The target was a cystatin domain-containing protein from Sinocyclocheilus grahami, with the sequence MSMPGGWSPVKPVTLEVIKICLEMRKQIEDNVENGSDSKVYIPLVYSSQIVNGTNYVVKVFLGGRDDGVCVHAKVHQALACSGGKLTLSGFQFPKTFGEPLNPF

The starting binder was a nanobody, with the sequence EVQLVESGGGLVQPGGSLRLSCAASGYNSSIFFNGWYRQAPGKGREFVAAIIIVGVTAYADSVKGRFTISRDNSKNTVYLQMNSLRAEDTAVYYCAAASYRDLNRLYWGQGTQVTVSS

The site was a largely nonpolar surface formed by the target's strand residues Ile42, Leu44, Val45 and Phe61, bordered by helical Leu15 and Ile18 and by loops carrying Pro12, Asp67 and Phe97. All three of the nanobody's complementarity-determining regions (CDRs) reached it, as did its framework. All structures and binding effects were computed, not measured.

Residues are numbered sequentially along each chain, without an antibody scheme. Replacements were always in the nanobody, and the contact partners named are the target's. Each candidate was compared with the parent sequence, the best design so far, and succeeded it only if it improved on it.

## Candidate 1

Ile53Val, Val54Tyr and Thr57Lys in CDR2 were combined with Leu103Met in CDR3. Ile53 had no stable contact, Val54 met Leu15 and Ile18, Thr57 grazed Ile42, and Leu103 lay against Val10, Pro12 and Val45.

Predicted affinity increased, and this became the parent sequence. Tyr54 additionally reached Thr14, Val53 brushed Val13 and Ile18, Lys57 had no steady partner, and Met103 kept Val10 and Val45. Wider coverage of the helix may have helped, although no replacement was isolated.

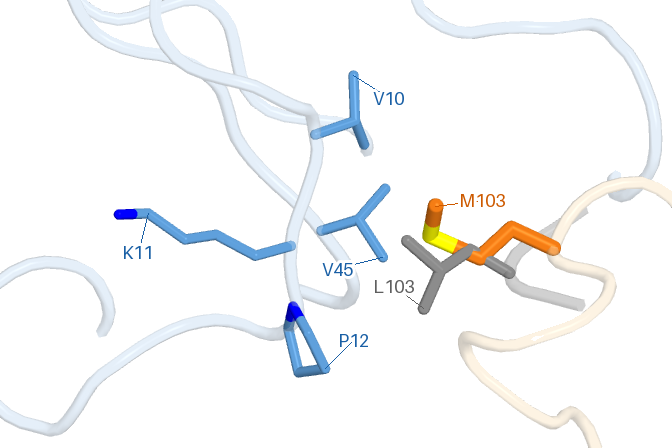
Leu103Met beside Val10, Lys11, Pro12 and Val45, with the old side chain gray, the new one orange and target residues blue. Throughout, dashed lines are the polar contacts of just the one model drawn; the discussion ignores those that don't recur across predictions.

## Candidate 2

Phe32Trp, Phe33Thr, Tyr59Phe and Leu106Tyr were introduced together. In CDR1, Phe32 covered Pro12, Leu44 and Val45, and Phe33 covered Leu44, Phe61 and Phe97. Tyr59 skimmed Ser38 and Val40, while Leu106 met Asp67 and Phe97.

A much weaker binder was expected, and the complex could not be modelled reliably. Enlarging one central ring while removing its neighbour may have spoiled the hydrophobic fit.

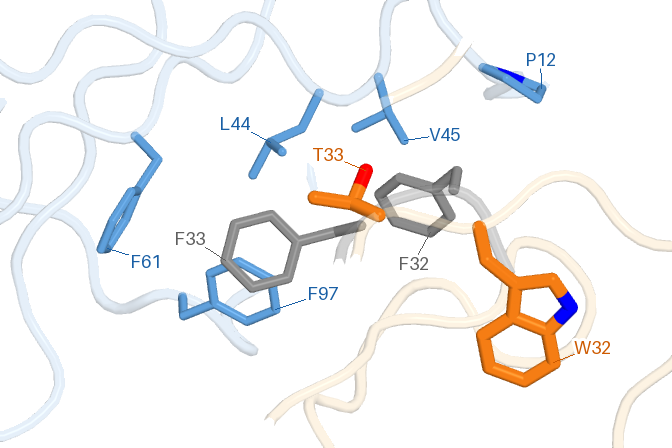
Phe33Thr and Phe32Trp with target Pro12, Leu44, Val45, Phe61 and Phe97.

## Candidate 3

Ala58Gly removed a methyl group resting on Val40 and Ile42, and Asn104Met altered a CDR3 residue lying against Gly98 and Pro100.

Predicted affinity was essentially unchanged. Met104 reached Leu44, Val45, Lys59 and Phe97 instead, but Met103 lost Val45 and Gly58 made only faint contact. Gains and losses may have cancelled.

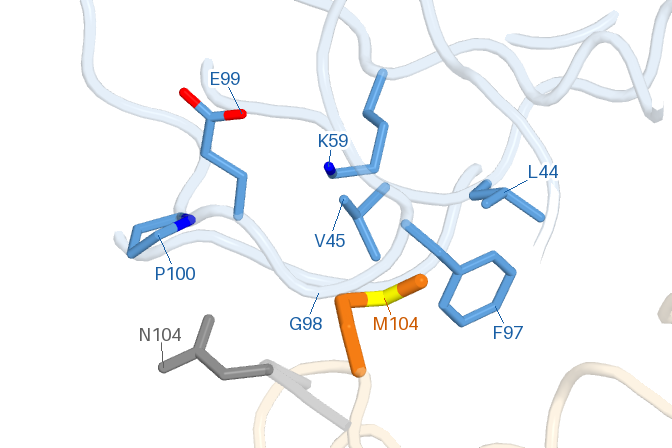
Asn104Met among target Leu44, Val45, Lys59 and Phe97 to Pro100.

## Candidate 4

Tyr59Trp and Tyr100Leu exchanged one tyrosine at the fringe of Ser38 and Val40 and another against Pro12.

The candidate was expected to bind about as well as its parent. Trp59 only grazed Val40, and Phe32 lost Leu44. Leu100 retained Pro12, suggesting that this contact needed no aromatic ring.

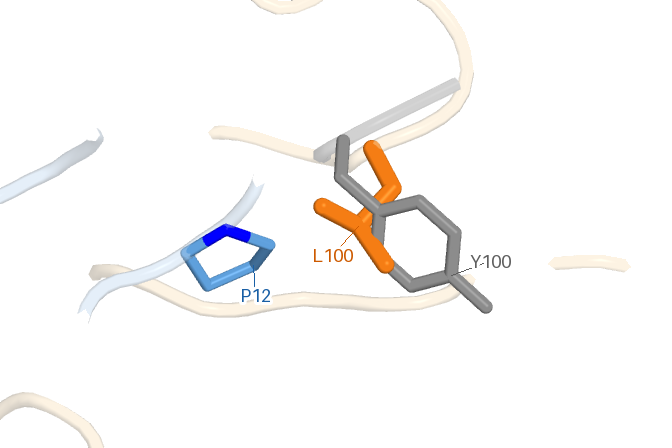
Tyr100Leu beside target Pro12.

## Candidate 5

Tyr100Leu, at the Pro12 contact, was next paired with Tyr54Leu, where the ring covered Thr14, Leu15 and Ile18.

No appreciable change in affinity was predicted. Both leucines kept these partners, and Val56 gained Ile42, while Phe32 lost Leu44 and Asp61 lost Ser38. An aliphatic side chain apparently served the helix adequately.

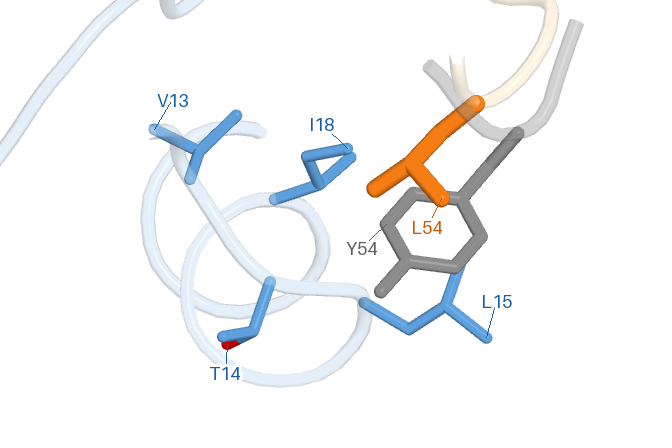
Tyr54Leu with target Val13, Thr14, Leu15 and Ile18.

## Candidate 6

Tyr54Trp enlarged the ring against Thr14, Leu15 and Ile18, and Leu106Asp altered the residue touching Asp67 and Phe97.

Predicted affinity fell sharply, with no dependable binding arrangement. A carboxylate at 106 would probably repel the target's Asp67 and offer little to Phe97, though the bulky tryptophan could also have contributed.

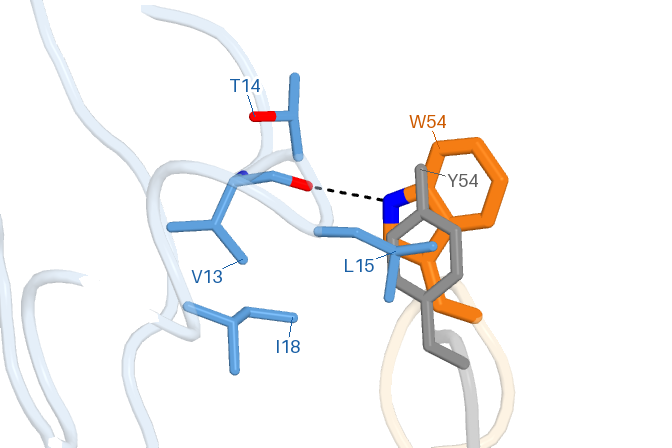
Tyr54Trp with target Val13, Thr14, Leu15 and Ile18.

## Candidate 7

Ala58Lys and Tyr59Asn changed adjacent CDR2 residues, the first lying on Val40 and Ile42, the second lightly touching Ser38 and Val40.

The result was expected to be a far weaker binder. Lys58 kept the alanine's partners but approached the target's Arg25, and Asn59 had no stable contact. Phe33 lost Phe61, Asp61 lost Ser38 and Met103 lost Val45, so charge repulsion may have unsettled the wider interface.

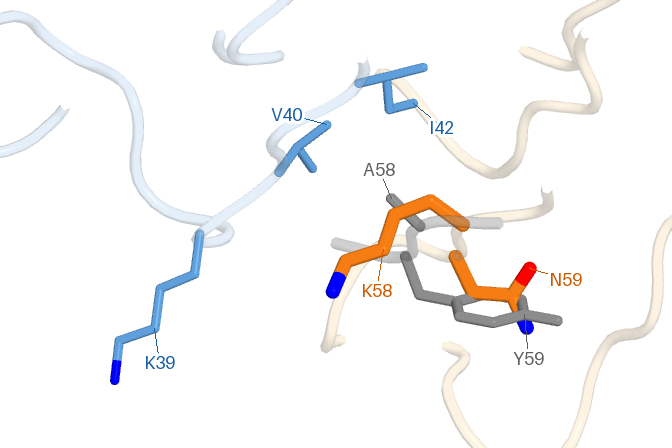
Ala58Lys and Tyr59Asn near target Lys39, Val40 and Ile42.

## Candidate 8

Ala50Met in CDR2 and Ala98Asp in CDR3 replaced alanines that grazed Ile42 and rested on Phe97, respectively.

A large decrease in affinity was predicted, and the nanobody's placement became uncertain. Methionine may have been too large, or aspartate costly to bury against an aromatic ring.

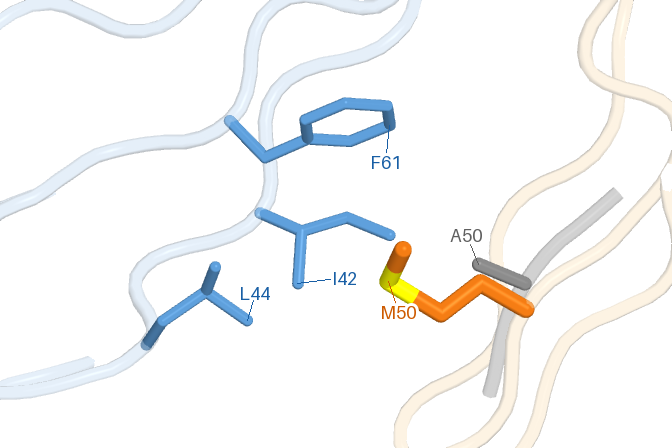
Ala50Met near target Ile42, Leu44 and Phe61.

## Candidate 9

This candidate carried Phe33Ala, Tyr59His, Ala98Lys and Tyr100Arg. Phe33 had engaged Leu44, Phe61 and Phe97, Ala98 also met Phe97, Tyr100 met Pro12, and Tyr59 brushed Ser38 and Val40.

Predicted affinity dropped steeply. His59 and Arg100 preserved the earlier contacts, whereas neither Ala33 nor Lys98 held the target. Uncovering the hydrophobic patch around Phe97 was the likeliest cause.

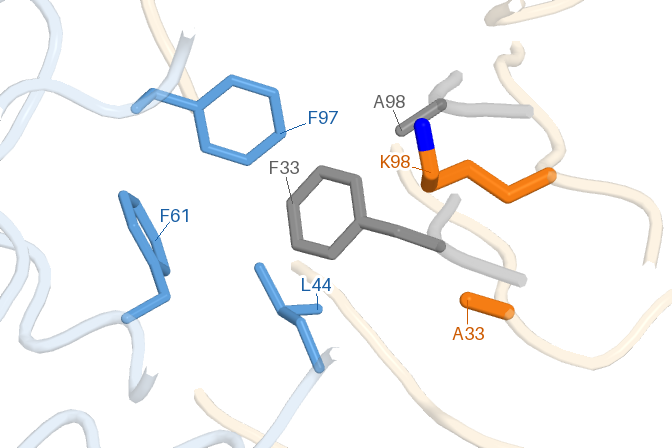
Phe33Ala and Ala98Lys with target Leu44, Phe61 and Phe97.

## Candidate 10

Ile52Ala shortened a CDR2 side chain against Ile42, and Met103Val shortened one against Val10 and Val45.

Modelled affinity held steady. Val103 kept both partners, and although Ala52 only skimmed Ile42, Val56 moved against that residue and Trp108 met Asp67. Neighbouring residues apparently compensated for the lost bulk.

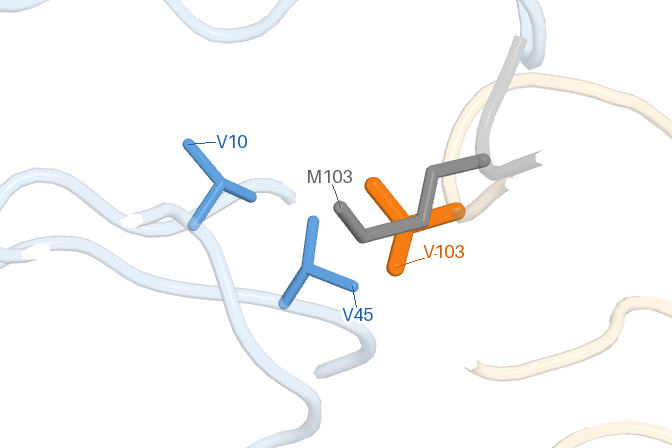
Met103Val with target Val10 and Val45.

## Candidate 11

Phe32Asn, at the contact with Pro12, Leu44 and Val45, accompanied Ala98Val, Met103Phe and Asn104Arg. Ala98 had touched Phe97, Met103 lay on Val10 and Val45, and Asn104 met Gly98 and Pro100.

Much weaker binding was expected. Val98 and Phe103 kept their partners, but Asn32 retained only Pro12 and Arg104 only Pro100. Phe33 also lost Phe61, and Tyr37 lost its hydrogen bond to Asp67. A small polar residue at 32 probably could not cover the nonpolar strand.

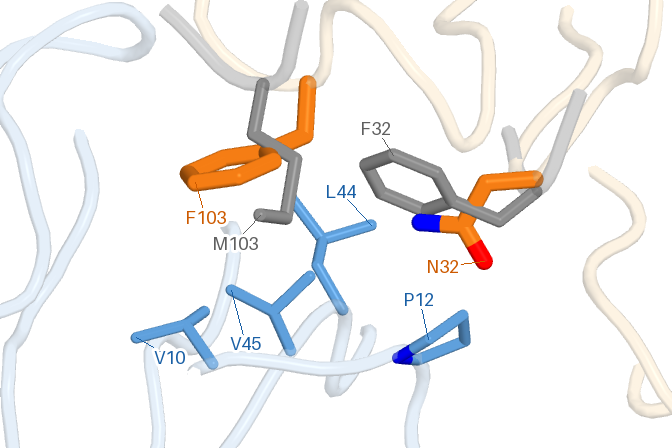
Met103Phe and Phe32Asn with target Val10, Pro12, Leu44 and Val45.

## Candidate 12

Ala58Gly, at the contact with Val40 and Ile42, was combined with Asn104Phe, beside Gly98 and Pro100.

This was expected to be a stronger binder and became the parent sequence. Phe104 spanned Val45, Lys59 and the loop from Gly98 to Leu101, while Gly58 made slight contact and Val56 gained Ile42. Candidate 3 differed only in having methionine at 104, so the advantage pointed to the ring, which presumably fitted the loop better.

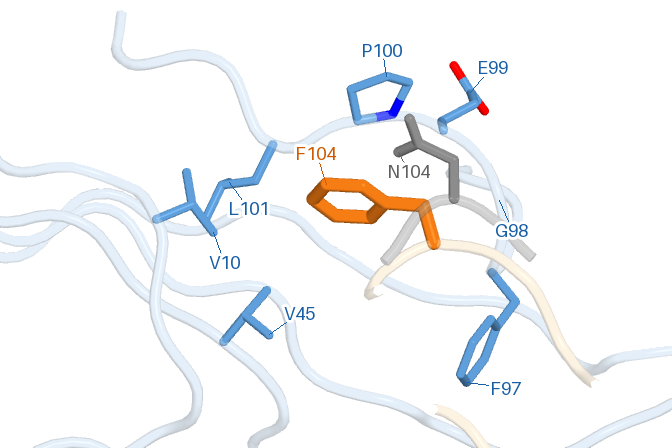
Asn104Phe with target Val10, Val45 and Phe97 to Leu101.

## Candidate 13

Phe32Leu replaced the ring over Pro12, Leu44 and Val45, and Ile52Thr placed a hydroxyl at the Ile42 contact.

Predicted affinity decreased greatly. Leu32 held only Pro12, Thr52 scarcely reached Ile42, Tyr54 shifted from Thr14 and Leu15 to Val13, and Met103 lost a contact with Lys11. Since alanine had been tolerated at 52, the missing ring was the stronger suspect.

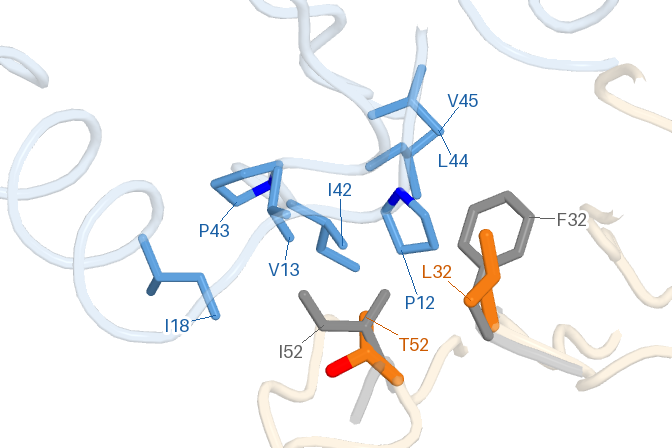
Phe32Leu and Ile52Thr near target Pro12, Ile18, Ile42, Leu44 and Val45.

## Candidate 14

Ile52Val, Gly58Phe, Met103Leu and Phe104Tyr were made together. Ile52 lay on Ile42, Gly58 grazed Val40 and Ile42, Met103 met Val10, Lys11 and Val45, and Phe104 spanned Val45, Lys59 and Gly98 to Leu101.

The candidate was expected to bind far more weakly. Val52 made only light contacts, Leu103 and Tyr104 left Val45, and Tyr104 hydrogen-bonded to the Leu101 backbone. Phe58 pressed against Tyr41, Ile42 and Pro43, while Phe33 exchanged Phe61 and Phe97 for Ile42 and Tyr37 lost its bond to Asp67. Bulk at 58 may have displaced the nanobody.

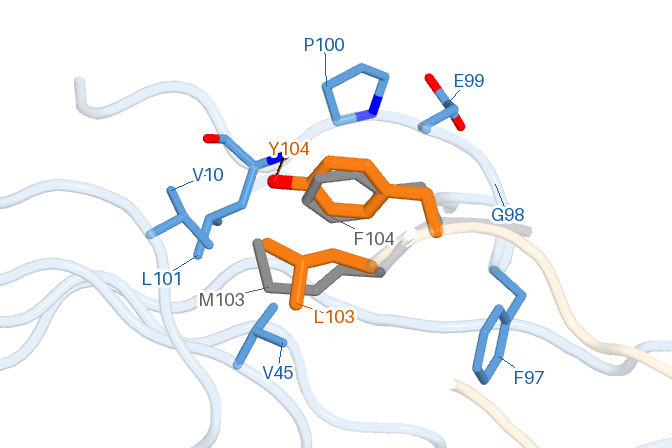
Phe104Tyr and Met103Leu with target Val10, Val45 and Phe97 to Leu101.

## Candidate 15

Tyr100Ser removed a ring touching Lys11 and Pro12. Phe104Tyr added a hydroxyl to the ring against Val45, Lys59 and Gly98 to Leu101.

Predicted affinity rose, making this the parent sequence. Ser100 still met Pro12. Tyr104 gave up Val45 and Lys59 but lay along Gly98, Glu99 and Pro100 and hydrogen-bonded to the Leu101 backbone. That bond may have secured the loop, although the serine's contribution was not separated.

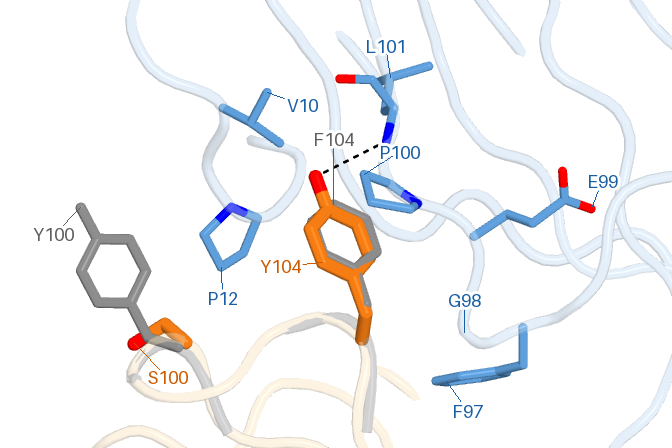
Phe104Tyr and Tyr100Ser with target Val10, Pro12 and Phe97 to Leu101.

## Candidate 16

Phe33Leu altered the contact with Leu44, Phe61 and Phe97, and Tyr104Phe removed the hydroxyl from the residue bonded to Leu101.

A weaker binder was expected. Leu33 missed Phe61, and Phe104 regained Val45 and Lys59 without the hydrogen bond. Framework Phe47 also switched its backbone bond from Gly64 to Asp66. Either replacement could have accounted for the decline.

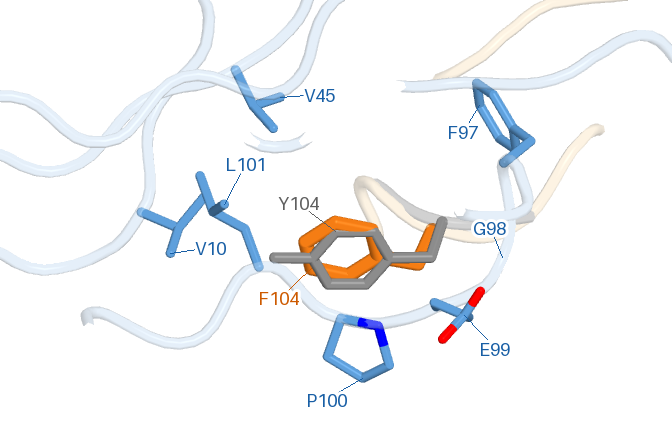
Tyr104Phe with target Val10, Val45 and Phe97 to Leu101.

## Candidate 17

Phe32Leu, over Pro12, Leu44 and Val45, was joined by Ala50Leu, Val53Ile and Tyr59Met. These CDR2 residues had only brushed the target: Ala50 at Ile42, Val53 at Val13 and Ile18, and Tyr59 at Ser38 and Val40.

Predicted affinity declined markedly. Leu32 again kept only Pro12, and Ile53 and Met59 remained peripheral. Leu50 reached Ile42 and Phe61 as Phe33 lost Phe61, suggesting that crowding compounded the loss of the ring at 32.

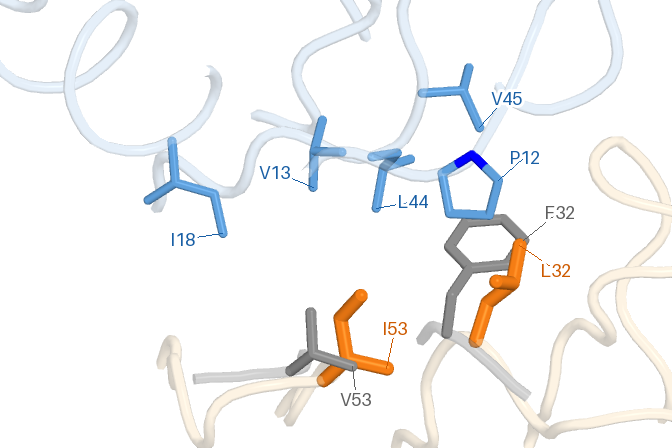
Phe32Leu and Val53Ile with target Pro12, Val13, Ile18, Leu44 and Val45.

## Candidate 18

Phe33Met replaced the ring against Leu44, Phe61 and Phe97, while Val56Arg changed a CDR2 residue resting on Ile18.

Affinity was predicted to decrease. Met33 kept the same partners. Arg56 met Leu22 and hydrogen-bonded to the Tyr41 backbone, but lay near the target's Arg25. Repulsion, or a looser fit of flexible methionine, may have outweighed the new bond.

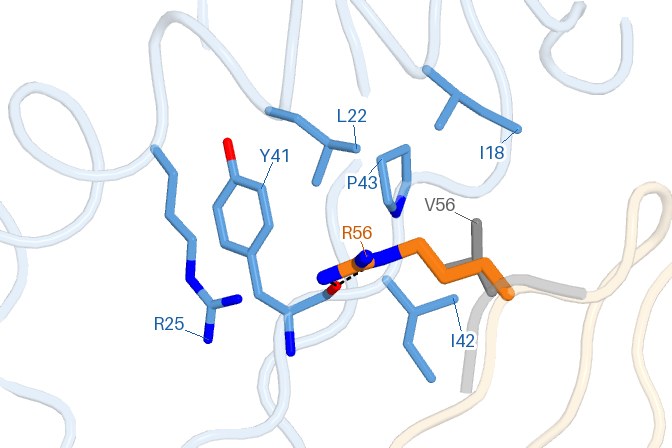
Val56Arg with target Ile18, Leu22, Arg25 and Tyr41 to Pro43.

## Candidate 19

Phe32Leu, at Pro12, Leu44 and Val45, was paired with Val56Pro, at Ile18.

A considerably weaker binder was expected. Leu32 once more lost Leu44 and Val45, and Pro56 only skimmed Ile18 and Ile42. Ser100 left Pro12, and Phe47 lost its bond to Gly64. The recurring pattern implicated Leu32, though proline may also have strained CDR2.

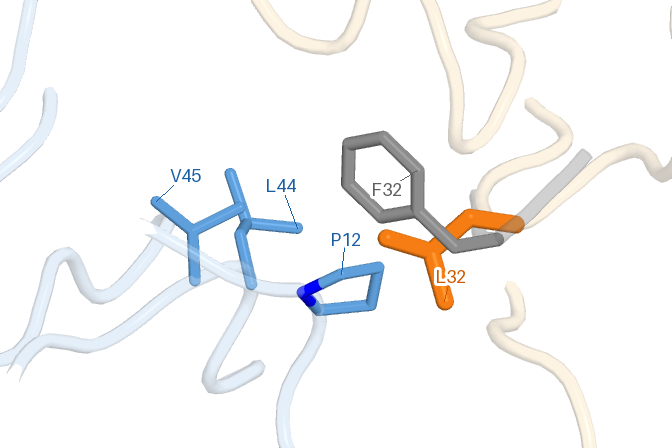
Phe32Leu with target Pro12, Leu44 and Val45.

## The final design and its site

Candidate 15 was the best design, carrying Ile53Val, Val54Tyr, Thr57Lys, Ala58Gly, Tyr100Ser, Leu103Met and Asn104Tyr. Its interface was modelled with confidence, and its predicted affinity was far above that of the starting nanobody. Its sequence was EVQLVESGGGLVQPGGSLRLSCAASGYNSSIFFNGWYRQAPGKGREFVAAIIVYGVKGYADSVKGRFTISRDNSKNTVYLQMNSLRAEDTAVYYCAAASSRDMYRLYWGQGTQVTVSS

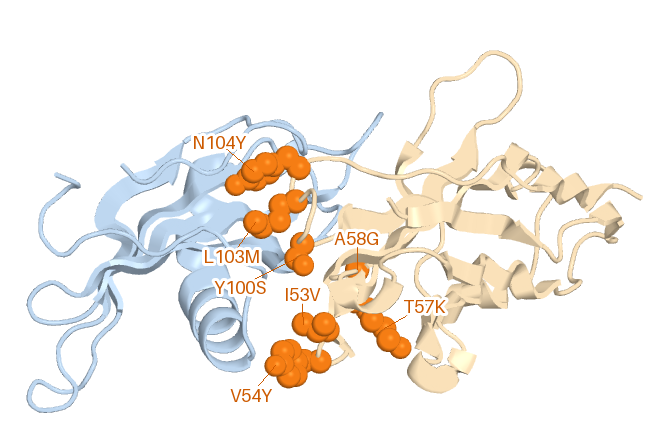
The final complex, with the target pale blue, the binder pale orange and side chains differing from the start as orange spheres.

The predictions favored phenylalanines at binder positions 32 and 33, covering the target's Pro12, Leu44, Val45, Phe61 and Phe97. Every candidate altering either fared worse, although always with other replacements present. They also favored an aromatic residue at 104 against the Gly98 to Leu101 loop, with tyrosine adding a backbone hydrogen bond. The final framework, never varied, held the target's Gly64 to Asp67 loop through backbone bonds from Tyr37, Arg45 and Phe47 and a salt bridge from Arg45 to Asp67.

Around this core, the predictions favored small residues at binder positions 50, 58 and 98, leucine at 106, and tyrosine or leucine at 54 against the helix. Position 103 accepted methionine or valine, and 100 needed no ring. Features to avoid, inferred from combined replacements, were bulk at 50 or 58, charge at 98 beside the target's Phe97, an acid at 106 near its Asp67, and positive charge at 56 or 58 near its Arg25.